User: The target is UPF0102 protein E7335_08260 from Clostridia.

Target sequence: MNEHYRILTGENVAEEYLVSRGAKVLERNFRTRVGEIDLIVEMNGCIAFVEVKRRSTPRFGRPADAVTPAKRRKIILCAKQYIAMHHITSTRLRFDVVELTPGSINHIPGAFDATGMA

Starting binder: MPRFVSVEEAIRVADEYYRAYRSGRMSLEEALRELGERLGVEAWRFGDEMVVYFWDPEGKPHLLIFPLNQ

A model of the two together, with the target as the first chain:
Amino acid sequence: MNEHYRILTGENVAEEYLVSRGAKVLERNFRTRVGEIDLIVEMNGCIAFVEVKRRSTPRFGRPADAVTPAKRRKIILCAKQYIAMHHITSTRLRFDVVELTPGSINHIPGAFDATGMA
Amino acid sequence: MPRFVSVEEAIRVADEYYRAYRSGRMSLEEALRELGERLGVEAWRFGDEMVVYFWDPEGKPHLLIFPLNQ
Repeated sequence: MNEHYRILTGENVAEEYLVSRGAKVLERNFRTRVGEIDLIVEMNGCIAFVEVKRRSTPRFGRPADAVTPAKRRKIILCAKQYIAMHHITSTRLRFDVVELTPGSINHIPGAFDATGMA
Repeated sequence: MPRFVSVEEAIRVADEYYRAYRSGRMSLEEALRELGERLGVEAWRFGDEMVVYFWDPEGKPHLLIFPLNQ
């Protein structure tokens, strides 16, 4: 408690990374019957629904491609429930990914959108 | 090259360089560079914090954070 340092592990790494870059945490581990969202933050005038991906080995390709269409659909449905519950009508919304790998933290703002979801 | 580091070693080594910086023996840039090289990890400044990002031998990511202001 009285250490001059603090340590964060796992998904909390992504949260602190975003907070250190100006994000305000609105909700952690938001769950509904249809899915869950790892982190919901306000950042740069937007509400961002954040998926945290952890990979122990580097991979090629874009981090956003690691979120399957099925997972995207669940996140979007879950976000709609959050929006309705909090009466959010005028704030810009986006879906982000934060990828944690050995040697890097990679924040991808707007990694996917709700386009095509009816 | 990223290296897996025990939490105990990360804390001990990072604290050594943090104190070197706080005492004026080393600039922040020197401390971050030498710390990162010694542990094989990433270390940088975010705002008012010195930050060390590492993965332990069990494959868990960690963020070790030291304050740079009062």

Advisor: All structures and outcomes here are computational predictions, judged at the interface rather than measured.

User: Does Tyr53→Lys make the binder weaker?

Advisor: Yes, far weaker in the prediction. Tyr53, on the binder's second strand, lies against target Val13, Gly103 and Ile105 and hydrogen-bonds to the backbone of Thr101 and Ser104. The mutant cannot be placed reliably, suggesting that a flexible, charged chain cannot replace this ring.

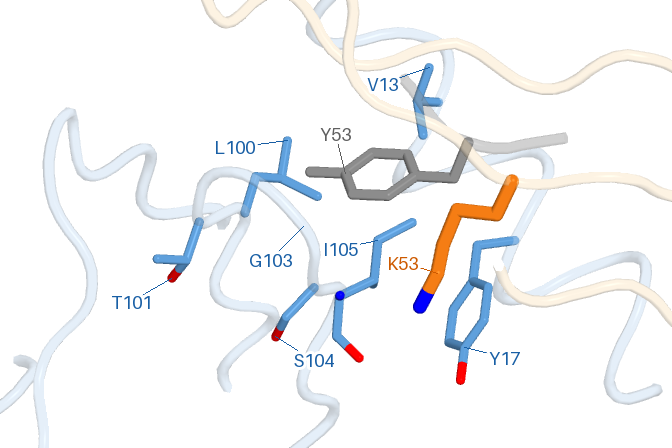
Tyr53→Lys near target Val13, Thr101, Ser104 and Ile105, with the old side chain gray, the new orange and target residues blue. Here and below, any dashes link polar atoms that lie close in one sampled model; the discussion ignores those that don't recur across predictions.

User: In which direction does Trp55→Lys + Lys60→Glu push binding?

Advisor: Sharply downward, as modelled. Binder Trp55 covers target Arg54 to Ser56 and Leu100 to Pro102, while Lys60 touches Thr9. No dependable complex emerges. Losing the broad ring is a plausible cause, though the changes come together.

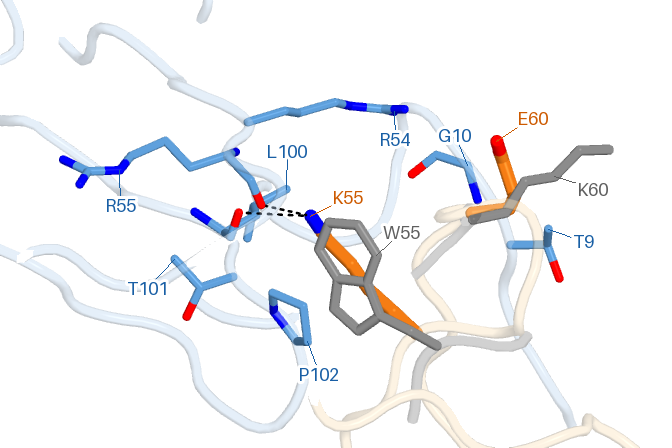
Trp55→Lys + Lys60→Glu near target Thr9, Arg54 and Leu100.

User: Summarise the binding consequence of Pro61→Gly.

Advisor: Greatly reduced predicted binding. Pro61, on the binder's third strand, nestles against target Gly10, Arg54 and Leu100. Glycine keeps the backbone hydrogen bond to Gly10 but loses that packing, and probably loosens the strand.

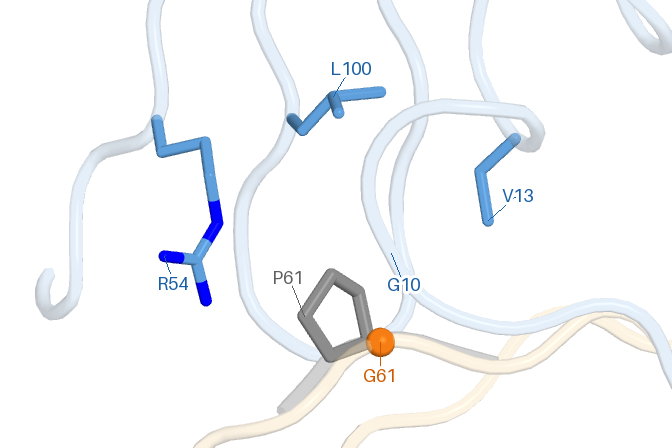
Pro61→Gly near target Gly10, Arg54 and Leu100.

User: Does Leu63→Arg render the binder less effective?

Advisor: Yes, it is predicted to be much less effective. Binder Leu63 pairs its backbone with target Leu8 and rests against Val13 and Glu16. Arginine leaves the binding arrangement uncertain, perhaps because this spot needs a compact hydrophobic group despite the nearby acid.

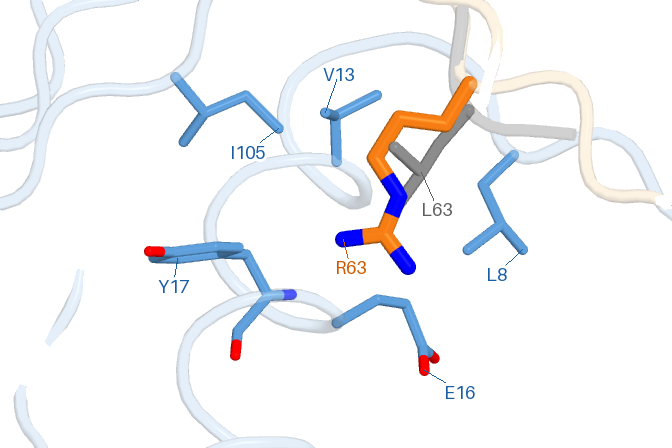
Leu63→Arg near target Leu8, Val13 and Glu16.

User: After Ile65→Leu, does binding go down?

Advisor: No, computed binding stays about level. Leucine preserves the backbone bond to target Arg6 and the contacts with Arg6 and Glu16, and also reaches Leu8. Either aliphatic shape seems to fit. The starting design remains the incumbent.

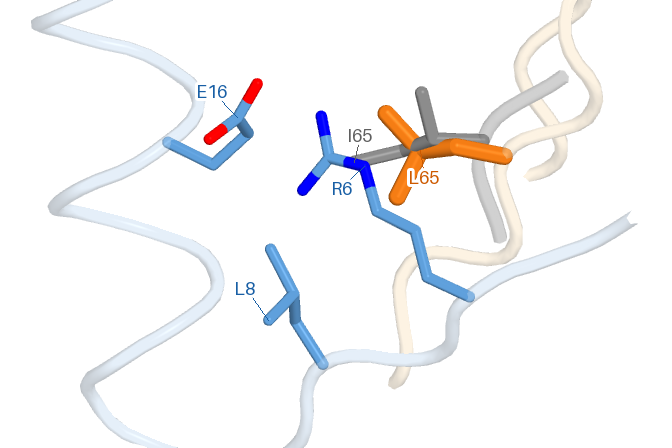
Ile65→Leu near target Arg6, Leu8 and Glu16.

User: With Phe46→Leu + Pro61→Gln, does the binder become less sticky?

Advisor: Yes, less sticky in the model. Leucine still touches target Ser20, but glutamine keeps only the backbone bond to Gly10. The lost proline packing echoes the glycine mutant and may explain the decline, though neither change is isolated.

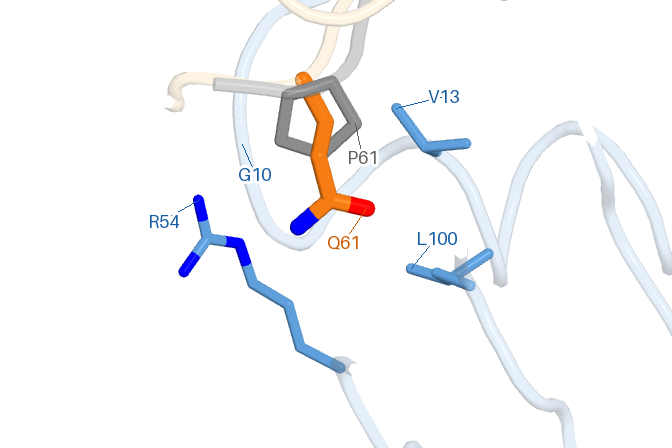
Pro61→Gln near target Gly10, Arg54 and Leu100.

User: Does Glu49→Arg + Phe66→Glu weaken binding?

Advisor: Yes, predicted binding is weaker. Binder position 49 trades a salt bridge with target Arg6 for like-charge repulsion. Position 66 gives up aromatic packing against target His4 and Tyr5 for a hydrogen bond to Asn2. Either could be costly.

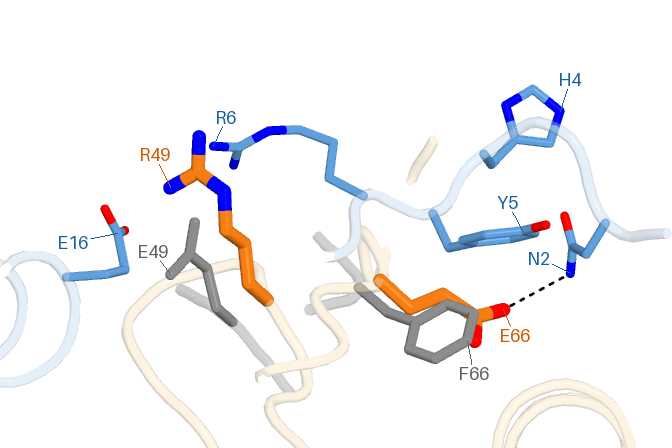
Glu49→Arg + Phe66→Glu near target Asn2, His4, Tyr5 and Arg6.

User: Which way does Pro61→Glu + Ile65→Phe move binding?

Advisor: Downward, by prediction. Glu61 forms a salt bridge with target Arg54 but loses Leu100, and Phe65 loses target Glu16. Binder Tyr53 also sheds its hydrogen bonds to the target backbone. The new charge pair apparently cannot offset a poorer fit.

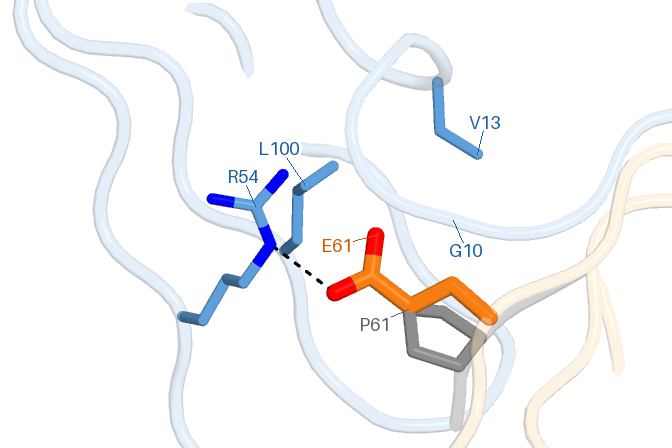
Pro61→Glu near target Val13, Arg54 and Leu100.

User: Sum up the effect of Tyr53→Gln + Phe54→Leu.

Advisor: Much reduced modelled binding, with no trustworthy placement. The mutant removes both the tyrosine ring and the phenylalanine that meets target Ile7. Glutamine can hydrogen-bond but offers little hydrophobic surface, which fits a need for the ring, although the second change may contribute.

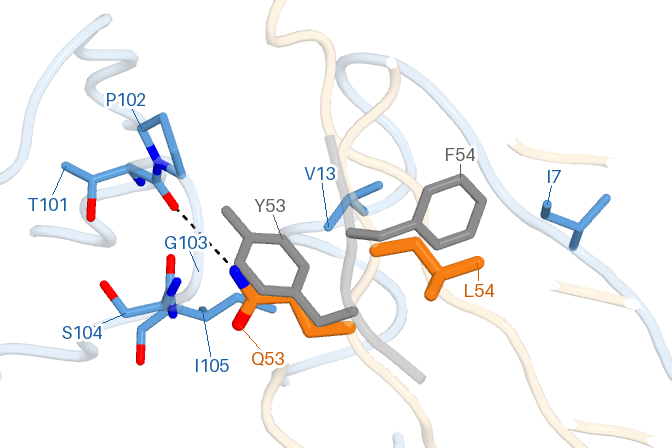
Tyr53→Gln + Phe54→Leu near target Ile7, Val13 and Ile105.

User: Is the binder less effective with Glu42→Thr + Leu63→Lys?

Advisor: Yes, far less effective in the prediction, and it finds no convincing position. Binder Glu42 only contacts target Gly103. A positive charge again replaces the leucine beside target Val13, making that the likelier cause.

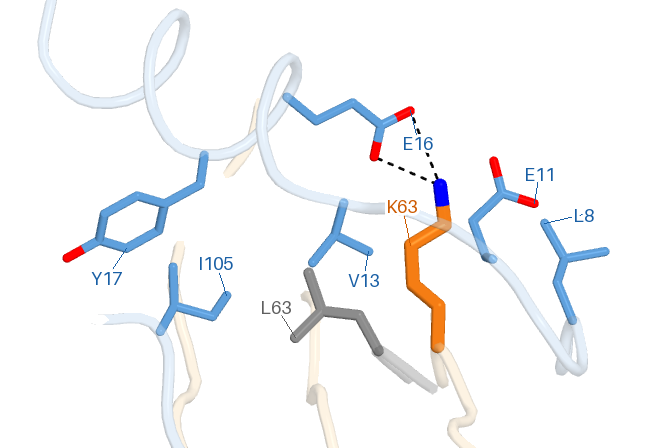
Leu63→Lys near target Leu8, Val13 and Glu16.

User: Does binding drop after Glu42→Arg?

Advisor: No, predicted binding goes up, and this mutant becomes the incumbent. Arginine, on the binder's first strand, touches target Gly103 just as glutamate does. No new salt bridge appears, so the contacts leave the gain unexplained.

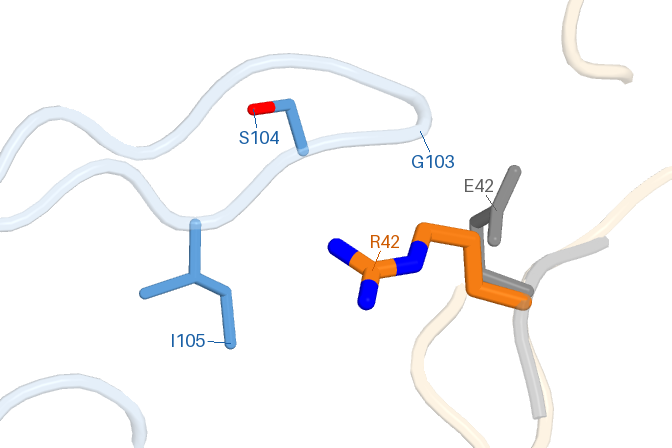
Glu42→Arg near target Gly103, Ser104 and Ile105.

User: Does Phe46→Gln + Trp55→Met make the binder less sticky?

Advisor: No, about equally sticky as computed, so the incumbent stays. Glutamine still meets target Ser20. Methionine loses target Arg54 to Ser56 and the hydrogen bond to Thr101, but still covers Leu100 to Pro102. Given the earlier lysine mutant, hydrophobic cover there may matter more than the ring itself.

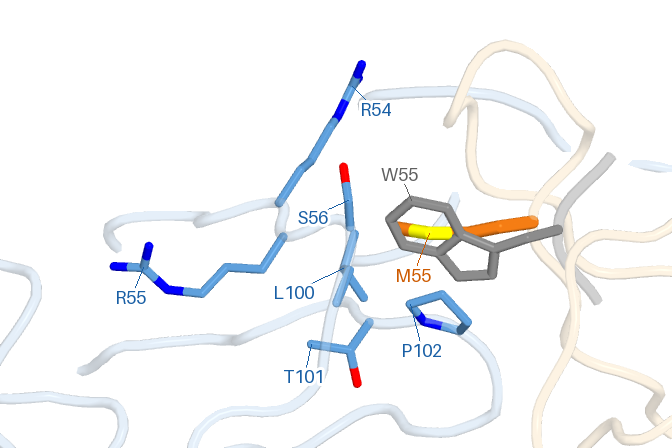
Trp55→Met near target Arg54, Leu100 and Pro102.

User: Is the binder weaker with Glu49→Met + Leu64→Phe?

Advisor: Yes, predicted to be far weaker. Methionine touches target Ser20 but forfeits the Arg6 salt bridge. Phe64 meets target Ile7 instead of Tyr5, while binder Phe54 and His62 lose Ile7, suggesting crowding. The blame cannot be divided.

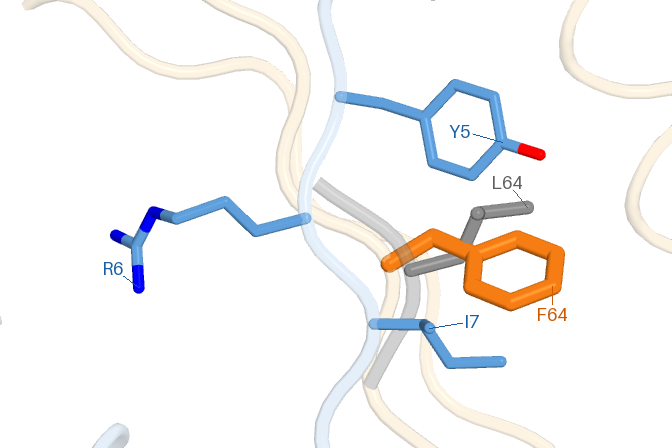
Leu64→Phe near target Tyr5, Arg6 and Ile7.

User: Where does Pro2→Phe + Lys60→Glu push binding?

Advisor: Upward in the model, giving a new incumbent. Phenylalanine, in the binder's opening loop, keeps the contacts with target Pro102 and Gly103, using a larger side chain. Glu60 still touches target Thr9 and adds a salt bridge to Arg54. Either may help, and the result points to Trp55→Lys as the earlier problem.

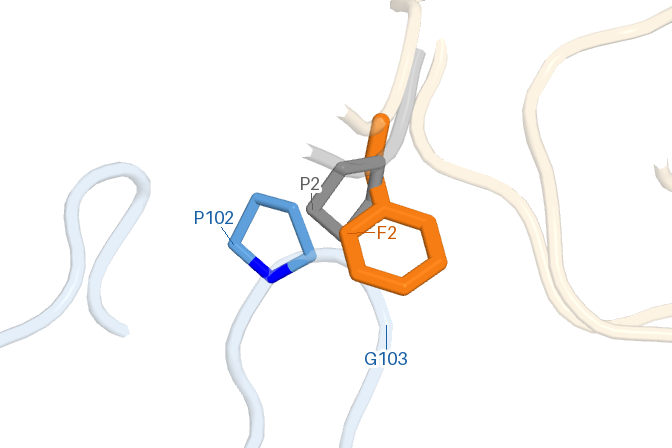
Pro2→Phe near target Pro102 and Gly103.

User: Summarise what Phe4→Arg + Trp44→Tyr does to binding.

Advisor: Enhanced predicted binding, and both changes join the incumbent. Binder Phe4 lies against target Ser56 and Pro102, whereas arginine only grazes Ser56. Trp44 brushes target Ile105, while tyrosine makes no lasting contact. Binder Trp55 also loses its hydrogen bond to Thr101. These losses do not explain the improvement.

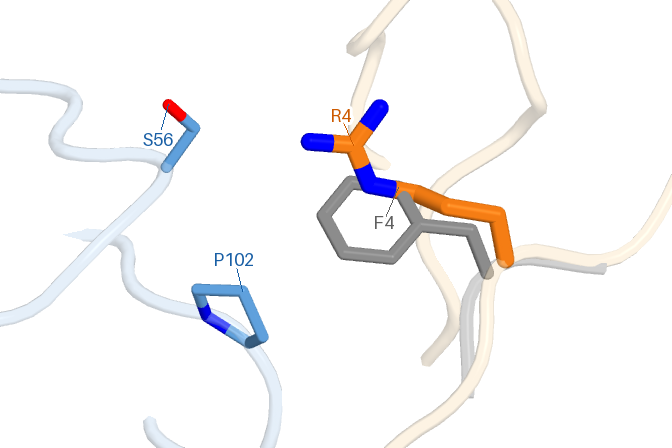
Phe4→Arg near target Ser56 and Pro102.

User: Does Pro67→Val render the binder less effective?

Advisor: No, about equally effective by prediction, so the incumbent stands. Proline, on the binder's third strand, scarcely reaches target His4. Valine frees a backbone NH and forms a backbone hydrogen bond with His4, without evident benefit.

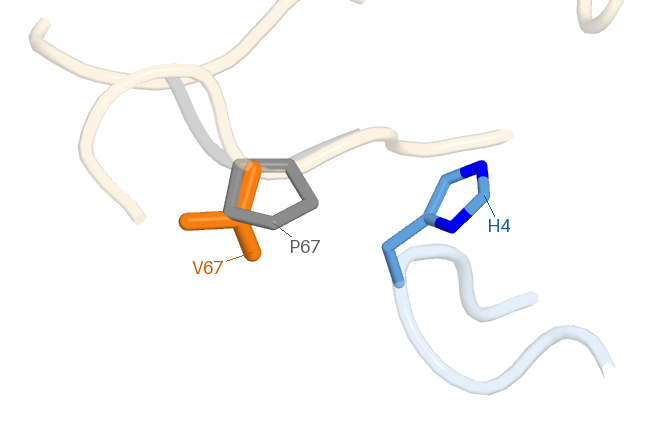
Pro67→Val near target His4.

User: Which design is best overall?

Advisor: The one carrying Pro2→Phe + Phe4→Arg + Glu42→Arg + Trp44→Tyr + Lys60→Glu. Its predicted binding is far better than the start's, with a confidently modelled interface.

Final binder: MFRRVSVEEAIRVADEYYRAYRSGRMSLEEALRELGERLGVRAYRFGDEMVVYFWDPEGEPHLLIFPLNQ

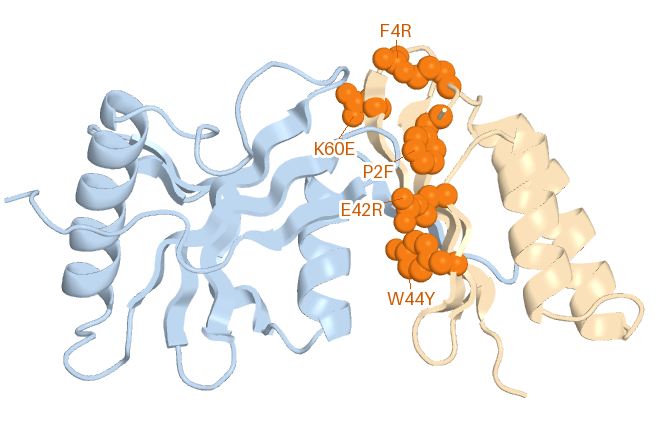
The final complex, with the target pale blue, the binder pale orange and side chains differing from the start as orange spheres.

User: What does this target want from a binder?

Advisor: The predictions favor a strand whose backbone pairs with target Arg6, Leu8 and Gly10. Along it, they favor binder Pro61 near target Arg54, Leu63 against Val13, and isoleucine or leucine at 65. On the neighboring strand, they favor Tyr53, which combines packing with hydrogen bonds to the target backbone, and tryptophan or methionine at 55 over target Leu100 to Pro102.

Paired changes give less certain support for acids at binder positions 49 and 60, facing target Arg6 and Arg54, for Leu64 and Phe66 by target Tyr5, and for Phe2 by target Pro102. Arginine is favored at 42 and, together with Tyr44, at 4, for unclear reasons.

The predictions argue against positive charges at binder positions 53, 63 and probably 55, against replacing Pro61, and against adding a salt bridge at the expense of close packing.